Researcher: The target is the small subunit of molybdopterin converting factor from Peptococcaceae: MTVKIQVKFFAQLAIQTGCRSCTLEVPNNFYQAIEVIGARFNLPAKEKLGTYYSILINGKGYSYGLADNYELKDEDTLAFVPILSGG

The starting nanobody, numbered sequentially along its chain, is: QVQLVESGGGVVQTGDSLMLSCTVSGHTSSILYDGWFRQTPRKQREFVAAIGAIFGITIYGNSVKGRFTVSRDNAKNMVYLRMNSLKPEDTAVYFCAVQTNLGAISRDPSSYNYWGQGTQVTVSS

This is the structural model for those sequences.
């Protein structure tokens, strides 16, 4: 099952991906969706989620409180924000 | 373009553990999922497990969840399947496969573009 979402990349991620804001069809499972996004935009392979950037769902951080089976809905926004050392 | 070679199959007893390896080479930057499937002579290929190439998100078939673990070593381009608490029903040829098609269903064998030749696992009573 897939949903149509908006993907946003901030700062140097926007430059690297060529997508400040793009619409993309992804699996509705959040964790599967980020794998598709990572592959679509050639993000570097990560050993741990969140090491190099934060992921926001409709402006809210994913790192805490998300269920393993969290389902995205049509028109949700996923934002990828680089983690800045020291601020 | 992507080449896959499985290893580690063999004959084991019920309750044993076994680890399969898959060496992945070629054009690996296009991989979405590395998957494991298994097949017996008279059945369709069954999804076993998959791991995402970017974030390492794992997916398990219902019959193996809790017993099997898929993992990936990005530095070595190796994918592993650790199989614990093996049962006679786990007897099959195990295939490593790669999905490159974005948005496809990762549990569906038709979504996987490249396949290894398989390794036999036999679990005795």
């Amino acid at each position: 099952m897939t949903v149509k979402i908006q993907v946003k990349f901030f700062a140097q991620l926007a430059i690297q991906t060529g997508c400040r804001s793009c619409t993309l069809e992804v699996p509705n499972n959040f964790y599967q969706a980020i794998e598709v996004i990572g592959a679509r935009f050639n993000l570097p392979a990560k050993e741990k989620l969140g090491t190099y950037y934060s992921i926001l769902i409709n402006g809210k951080g994913y790192s805490y409180g998300l269920a393993d089976n969290y389902e995205l809905k049509d028109e949700d926004t996923l934002a990828f924000v680089p983690i800045l050392s020291g601020g | 373009q992507v080449q896959l070679v499985e290893s580690g199959g063999g004959v084991v007893q019920t309750g044993d553990s076994l680890m399969l390896s898959c060496t992945v080479s070629g054009h690996t930057s296009s991989i979405l999922y590395d998957g494991w499937f298994r097949q017996t002579p008279r059945k369709q290929r069954e999804f076993v497990a998959a791991i995402g190439a970017i974030f390492g998100i794992t997916i398990y078939g219902n019959s193996v969840k809790g017993r099997f673990t898929v993992s990936r070593d990005n530095a070595k381009n190796m994918v592993y399947l650790r199989m614990n608490s093996l049962k006679p029903e786990d007897t099959a040829v195990y295939f490593c496969a790669v999905q490159t098609n974005l948005g496809a269903i990762s549990r569906d064998p038709s979504s996987y573009n490249y396949w290894g030749q398989g390794t036999q696992v036999t679990v005795s009573s």

Modeller: All structures and changes in binding here are predictions, not measurements.

Researcher: Tell me what I54L, L102I and R107S together do to the nanobody's affinity.

Modeller: They lower predicted affinity sharply. In the starting binder, CDR2's Ile54 lies against target Gly38 and Ala39 and hydrogen-bonds through its backbone to Glu35 and Lys46. In CDR3, Leu102 rests on target Arg40, while Arg107 has no lasting contact. The variant cannot be placed reliably, so no single swap can be blamed.

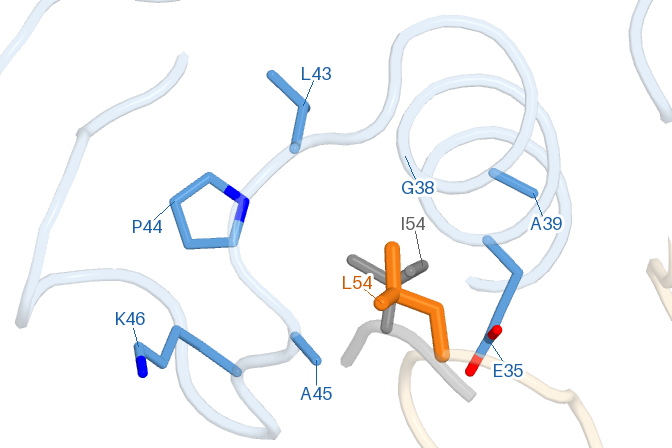
I54L near target Glu35, Gly38, Ala39 and Lys46, with the old side chain gray, the new one orange and target residues blue. The close-ups each come from a single predicted structure, whose polar contacts are dashed; the text follows the consensus of the predictions, so the two can differ.

Researcher: Where does a variant with G56Y and G103R stand relative to the running best?

Modeller: Behind it in predicted binding. Gly56 in CDR2 makes a backbone hydrogen bond to target Glu35, and Gly103 in CDR3 grazes target Thr2 and Val36. Both swaps add bulk, but without a dependable pose the cause is unclear.

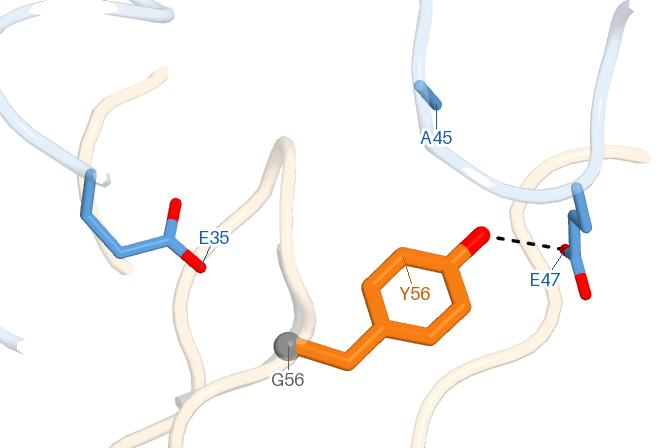
G56Y beside target Glu35, Ala45 and Glu47.

Researcher: Classify the effect of I54L with I57T on affinity: enhancing, neutral or detrimental?

Modeller: Enhancing, by prediction, so this becomes the running best. Leu54 keeps isoleucine's contacts and adds target Ala45. Also in CDR2, Ile57 packs against target Tyr31, Glu35 and Leu49. Thr57 gives up Leu49 but adds hydrogen bonds to Glu35 and the Tyr31 backbone, suggesting that a small hydroxyl side chain suits this spot. In CDR3, Ala104 now meets target Pro27, and Ile105 packs and hydrogen-bonds with target Gln32. The swaps share the credit.

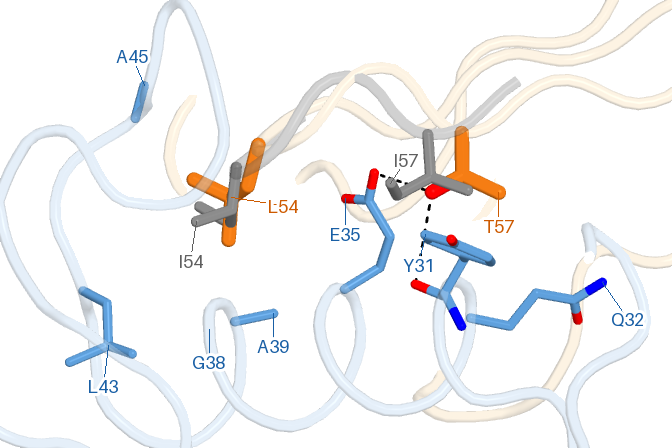
I54L and I57T with target Tyr31, Glu35, Gly38, Ala39 and Ala45.

Researcher: Do L32F, G52P and G56D together affect binding?

Modeller: They seem to: predicted binding weakens greatly, and no reliable pose emerges. Leu32 in CDR1 sits on target Glu35 and Val36. In CDR2, Gly52 skims Glu35 and Gly56 bonds to it. Phenylalanine might crowd the target helix, proline might distort the loop, and aspartate might repel the glutamate, but these effects cannot be separated.

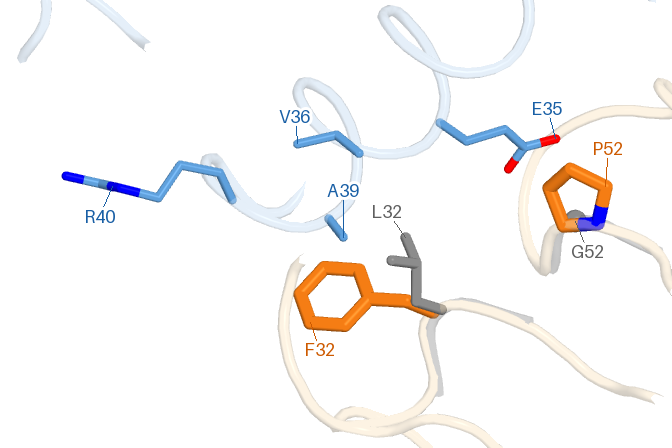
L32F and G52P laid onto the earlier design's pose, near target Glu35, Val36, Ala39 and Arg40.

Researcher: Is it true, as my colleague thinks, that a variant with G103L and A104G binds more poorly than the running best?

Modeller: Yes, much more poorly in the prediction. Binder Gly103 only brushes target Pro27 and Val36, while Ala104 rests on Pro27. Removing alanine's methyl group could cost that contact and loosen CDR3, though the variant's placement is too uncertain to confirm it.

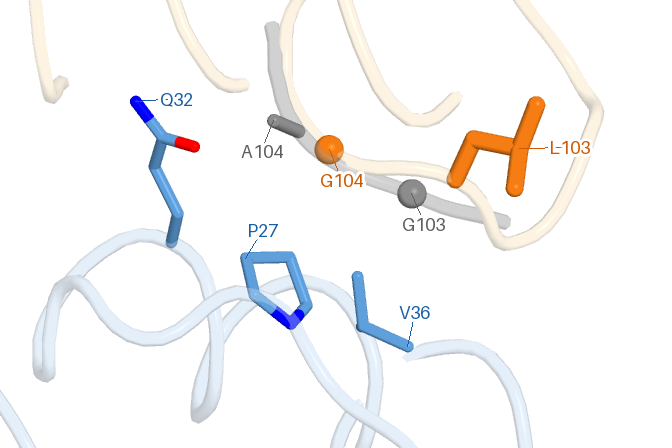
A104G and G103L near target Pro27, Gln32 and Val36.

Researcher: Does L102I alone undermine what the running best does well?

Modeller: Yes, predicted binding falls steeply. Binder Leu102 spans target Val36 and Arg40, whereas Ile102 retains only Val36. Isoleucine branches closer to the backbone, and in this setting it apparently fails to reach the arginine.

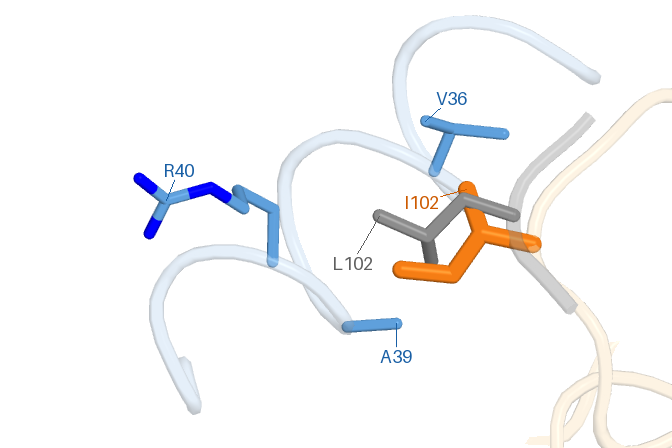
L102I beside target Val36, Ala39 and Arg40.

Researcher: What does G52F do to affinity?

Modeller: It lowers predicted affinity drastically. Binder Gly52 makes only glancing contact with target Glu35, and the phenylalanine variant has no convincing pose. I infer that there is little room here, or that CDR2 needs glycine's backbone freedom. Either would also fit the loss in the variant containing G52P.

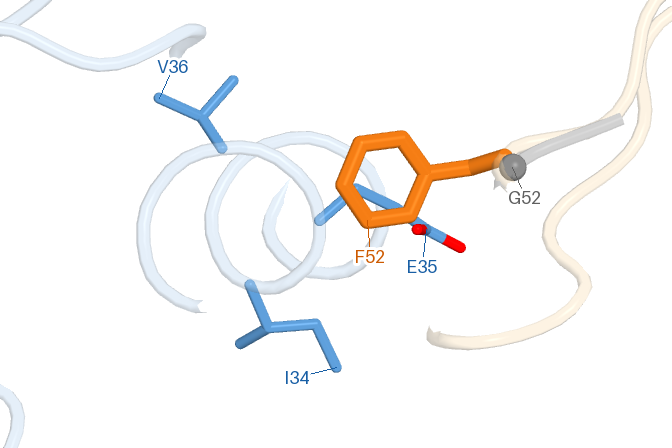
G52F laid onto the earlier design's pose, near target Ile34, Glu35 and Val36.

Researcher: Where does the A53V variant stand against the running best?

Modeller: Ahead in predicted binding, and it takes over as the running best. Alanine and valine at this CDR2 position both just graze target Glu35, so the contacts don't explain the gain. The branched side chain may steady the loop, but that is a guess.

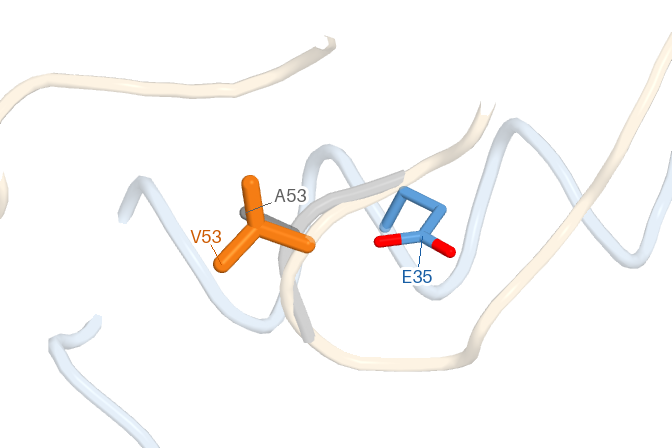
A53V beside target Glu35.

Researcher: How would you classify L32I, G56Y and L102I together: enhancing, neutral or detrimental?

Modeller: Enhancing in the prediction, and all three are carried forward. Binder Tyr56 keeps glycine's backbone bond to target Glu35, packs against Lys46 and Glu47, and hydrogen-bonds to Glu47. A ring with a polar tip suits such long, charged side chains. Binder residue 32 shifts from target Glu35 and Val36 to Ala39, residue 102 moves from Arg40 to Val36 and Ala39, and Leu54 loses Ala39.

Tyrosine's new contacts are a tempting explanation, but none of these swaps is isolated here. G56Y appeared in a losing pair earlier, and L102I hurt alone, so their value probably depends on the surrounding residues.

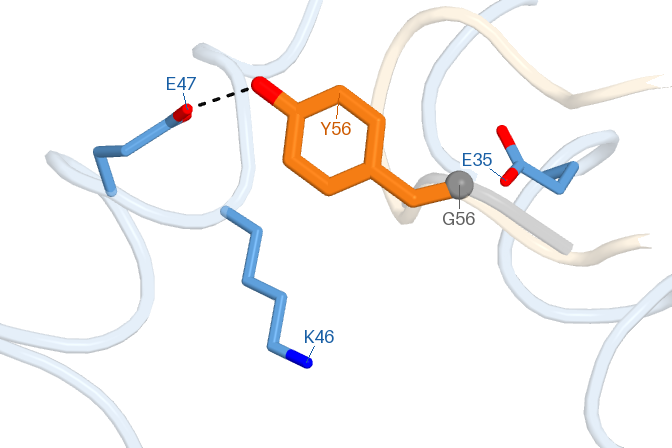
G56Y with target Glu35, Lys46 and Glu47.

Researcher: Does R107S on its own affect binding?

Modeller: It seems to: predicted binding weakens. Neither arginine nor serine at this CDR3 position holds a steady contact with the target, yet binder Tyr56 loses its packing on target Lys46, and Ile102 loses Val36. The arginine may help indirectly, perhaps by supporting the loop's shape.

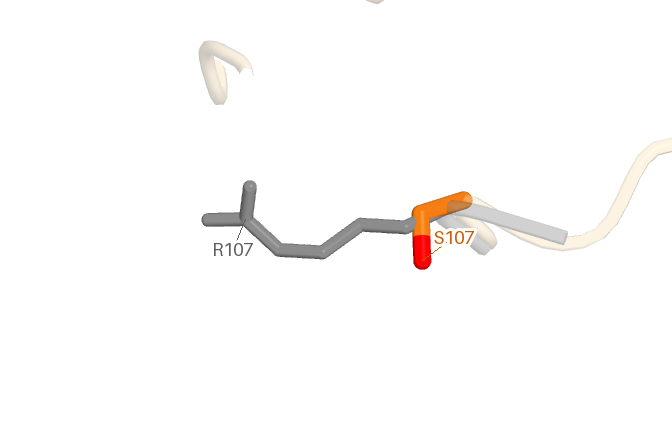
R107S, with no target residue close enough to be drawn.

Researcher: My colleague thinks a variant with I31T and G103R binds more poorly than the running best. Is that true?

Modeller: No, predicted binding is comparable, and the running best stays. Binder residue 31, in CDR1, has no stable contact as isoleucine or threonine. Gly103 brushes target Pro27 and Val36, and Arg103 brushes only Val36, so little changes at the interface.

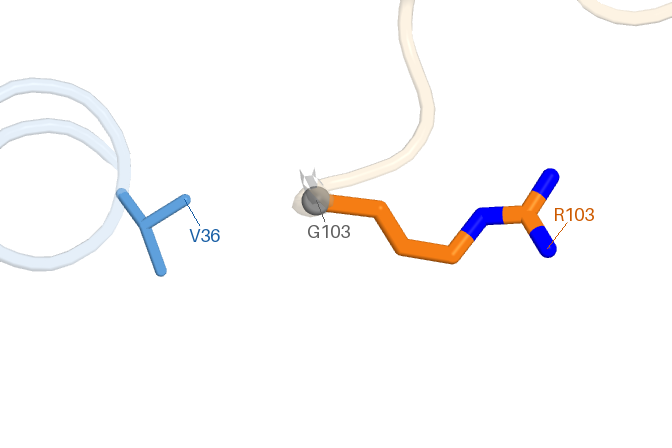
G103R, from the variant that also carries I31T, near target Val36.

Researcher: Does G103R alone undermine the running best?

Modeller: No, it keeps pace in the prediction, though it isn't adopted. Again binder Arg103 merely skims target Val36, without glycine's light touch on Pro27. This design evidently has room for a long side chain there, but gains nothing from it.

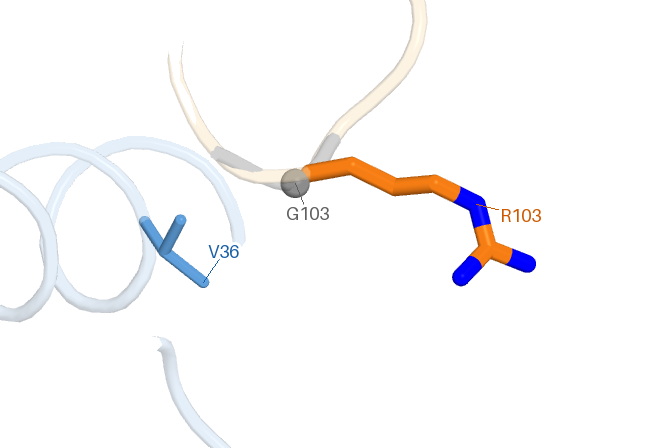
G103R alone, near target Val36.

Researcher: Tell me what N101K with P109A does to affinity.

Modeller: It leaves predicted affinity about the same, and neither swap is kept. Both positions are in CDR3, and neither engages the target steadily before or after. The added charge presumably finds no partner, and the loop seems to cope without the proline.

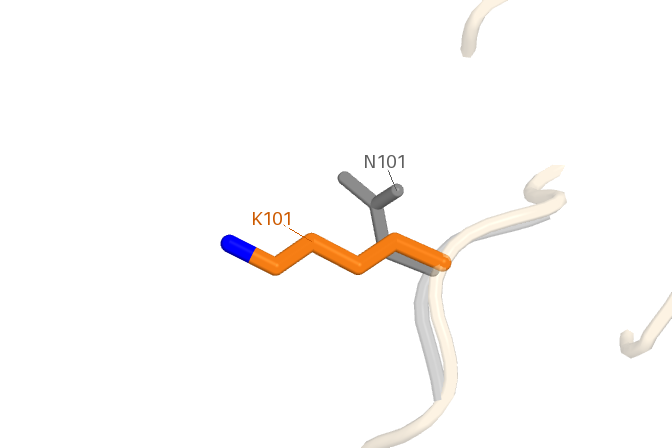
N101K, with no target residue near enough to be drawn.

Researcher: Where does a variant with L54A, Y56F and A104G stand?

Modeller: Far behind the running best in predicted binding, with no trustworthy pose. Each swap trims a binder side chain that makes contact. Leu54 lies on target Gly38 and Ala45, Tyr56 has a hydroxyl suited to bonding with Glu47, and Ala104 rests on Pro27. Any of these losses could matter. Both variants containing A104G fare badly, but neither isolates it.

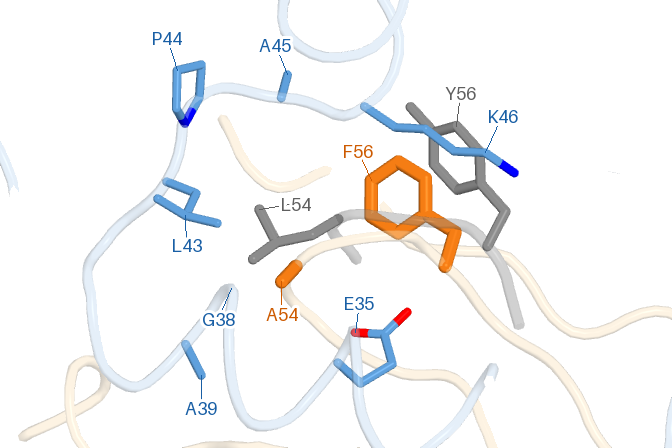
L54A and Y56F near target Glu35, Gly38, Ala45 and Lys46.

Researcher: Are Y33D, I59L and I102P together enhancing, neutral or detrimental?

Modeller: Strongly detrimental, as modelled. Tyr33 in CDR1 packs against target Glu35, Ile59 in CDR2 grazes target Gln32, and Ile102 covers Val36 and Ala39. The variant has no settled placement. Aspartate could set one negative charge against another, and proline could bend CDR3 out of position, but both are inferences.

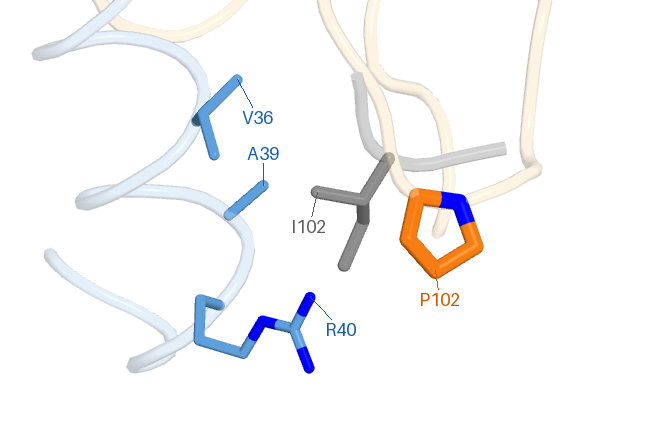
I102P laid onto the earlier design's pose, near target Val36, Ala39 and Arg40.

Researcher: Does T57S with I102Y affect binding?

Modeller: It seems to: predicted binding weakens greatly. Binder Ser57 keeps threonine's hydrogen bonds to target Glu35 and still touches Tyr31, but loses the bond to Tyr31's backbone and the packing on Glu35. Meanwhile Tyr102 adds target Arg40 to Val36 and Ala39, and binder Val53 gains a backbone bond to Glu35. New contacts evidently don't guarantee a gain. Threonine's methyl may help aim its hydroxyl, or tyrosine may be too bulky at 102.

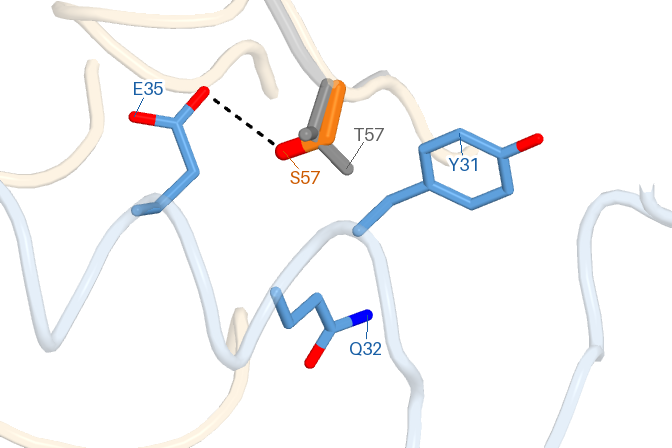
T57S beside target Tyr31, Gln32 and Glu35.

Researcher: Is my colleague right that a variant with I32Y, Y33I and I59P binds more poorly than the running best?

Modeller: Yes, predicted binding is far weaker, and the pose is uncertain. The swaps enlarge binder Ile32, which sits on target Ala39, remove the Tyr33 ring from target Glu35, and put proline where Ile59 skims target Gln32. Poorer fit and a disturbed backbone are both plausible.

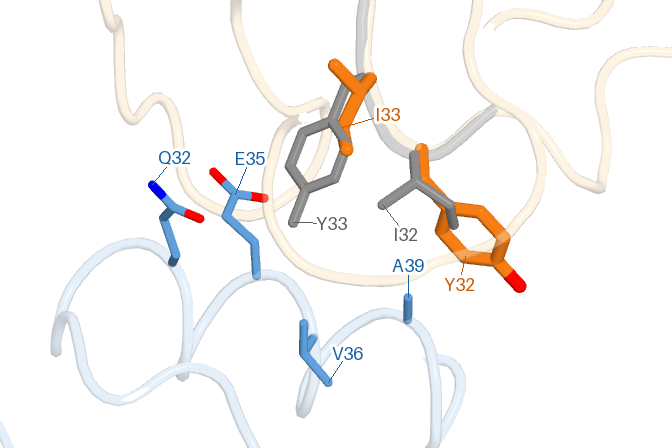
I32Y and Y33I laid onto the earlier design's pose, near target Gln32, Glu35, Val36 and Ala39.

Researcher: Does I32W with T57W undermine what the running best does well?

Modeller: Yes, severely in the prediction, and no credible pose remains. Binder Ile32 fits against target Ala39, and Thr57 hydrogen-bonds to Tyr31 and Glu35. Tryptophan is probably too large for one or both sites, and it removes threonine's hydroxyl. Every variant with an aromatic residue at binder position 32 fares badly, though always alongside other swaps.

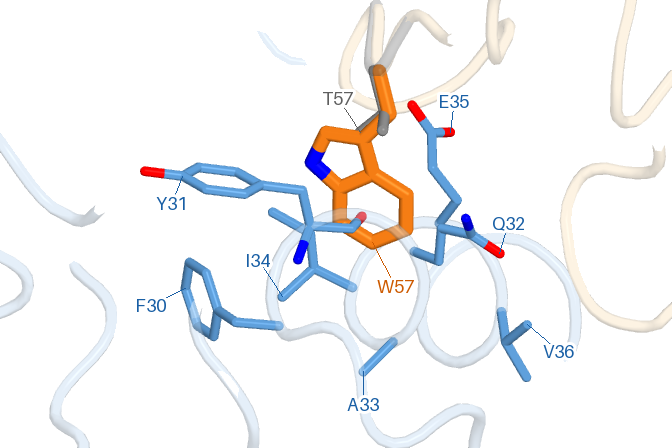
T57W laid onto the earlier design's pose, near target Tyr31, Gln32, Ile34 and Glu35.

Researcher: Which design is best overall?

Modeller: The one carrying L32I, A53V, I54L, G56Y, I57T and L102I. Its modelled interface is confident, and it is predicted to bind far better than the start: QVQLVESGGGVVQTGDSLMLSCTVSGHTSSIIYDGWFRQTPRKQREFVAAIGVLFYTTIYGNSVKGRFTVSRDNAKNMVYLRMNSLKPEDTAVYFCAVQTNIGAISRDPSSYNYWGQGTQVTVSS

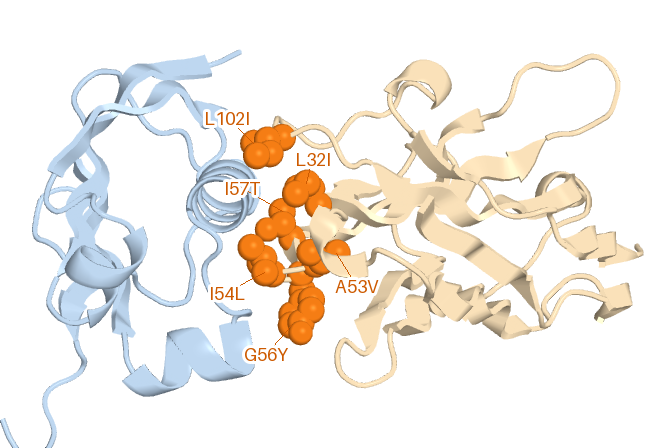
The whole final complex, with the target pale blue, the binder pale orange and side chains that differ from the start as orange spheres.

Researcher: What does this target want from a binder?

Modeller: The predictions favor a CDR2 wrapped around the target's helical Glu35, with the backbone of binder residues 54 to 57 hydrogen-bonding to it. The favored side chains are leucine at 54 against target Gly38 and Ala45, phenylalanine at 55 against Ile34, Lys46 and Leu49, tyrosine at 56 reaching Glu47, and threonine at 57 bonding to Tyr31 and Glu35. Just before them, the binder does best with Gly52 and Val53.

Around that core, the predictions favor binder Tyr33 on target Glu35 and aliphatic side chains at 32 and 102 over Val36 and Ala39, with the choice of leucine or isoleucine apparently depending on context. Binder Ala104 and Ile105 extend the interface to target Pro27 and Gln32, and Arg107 is worth keeping despite having no steady contact. Binder positions 31, 101, 103 and 109 tolerate some swaps without benefit.

The clearest thing to avoid is bulk at binder position 52. On weaker evidence from combined swaps, the predictions also disfavor aromatics at 32, acidic residues near target Glu35, new prolines in the binding loops, and trimming side chains that already make contact.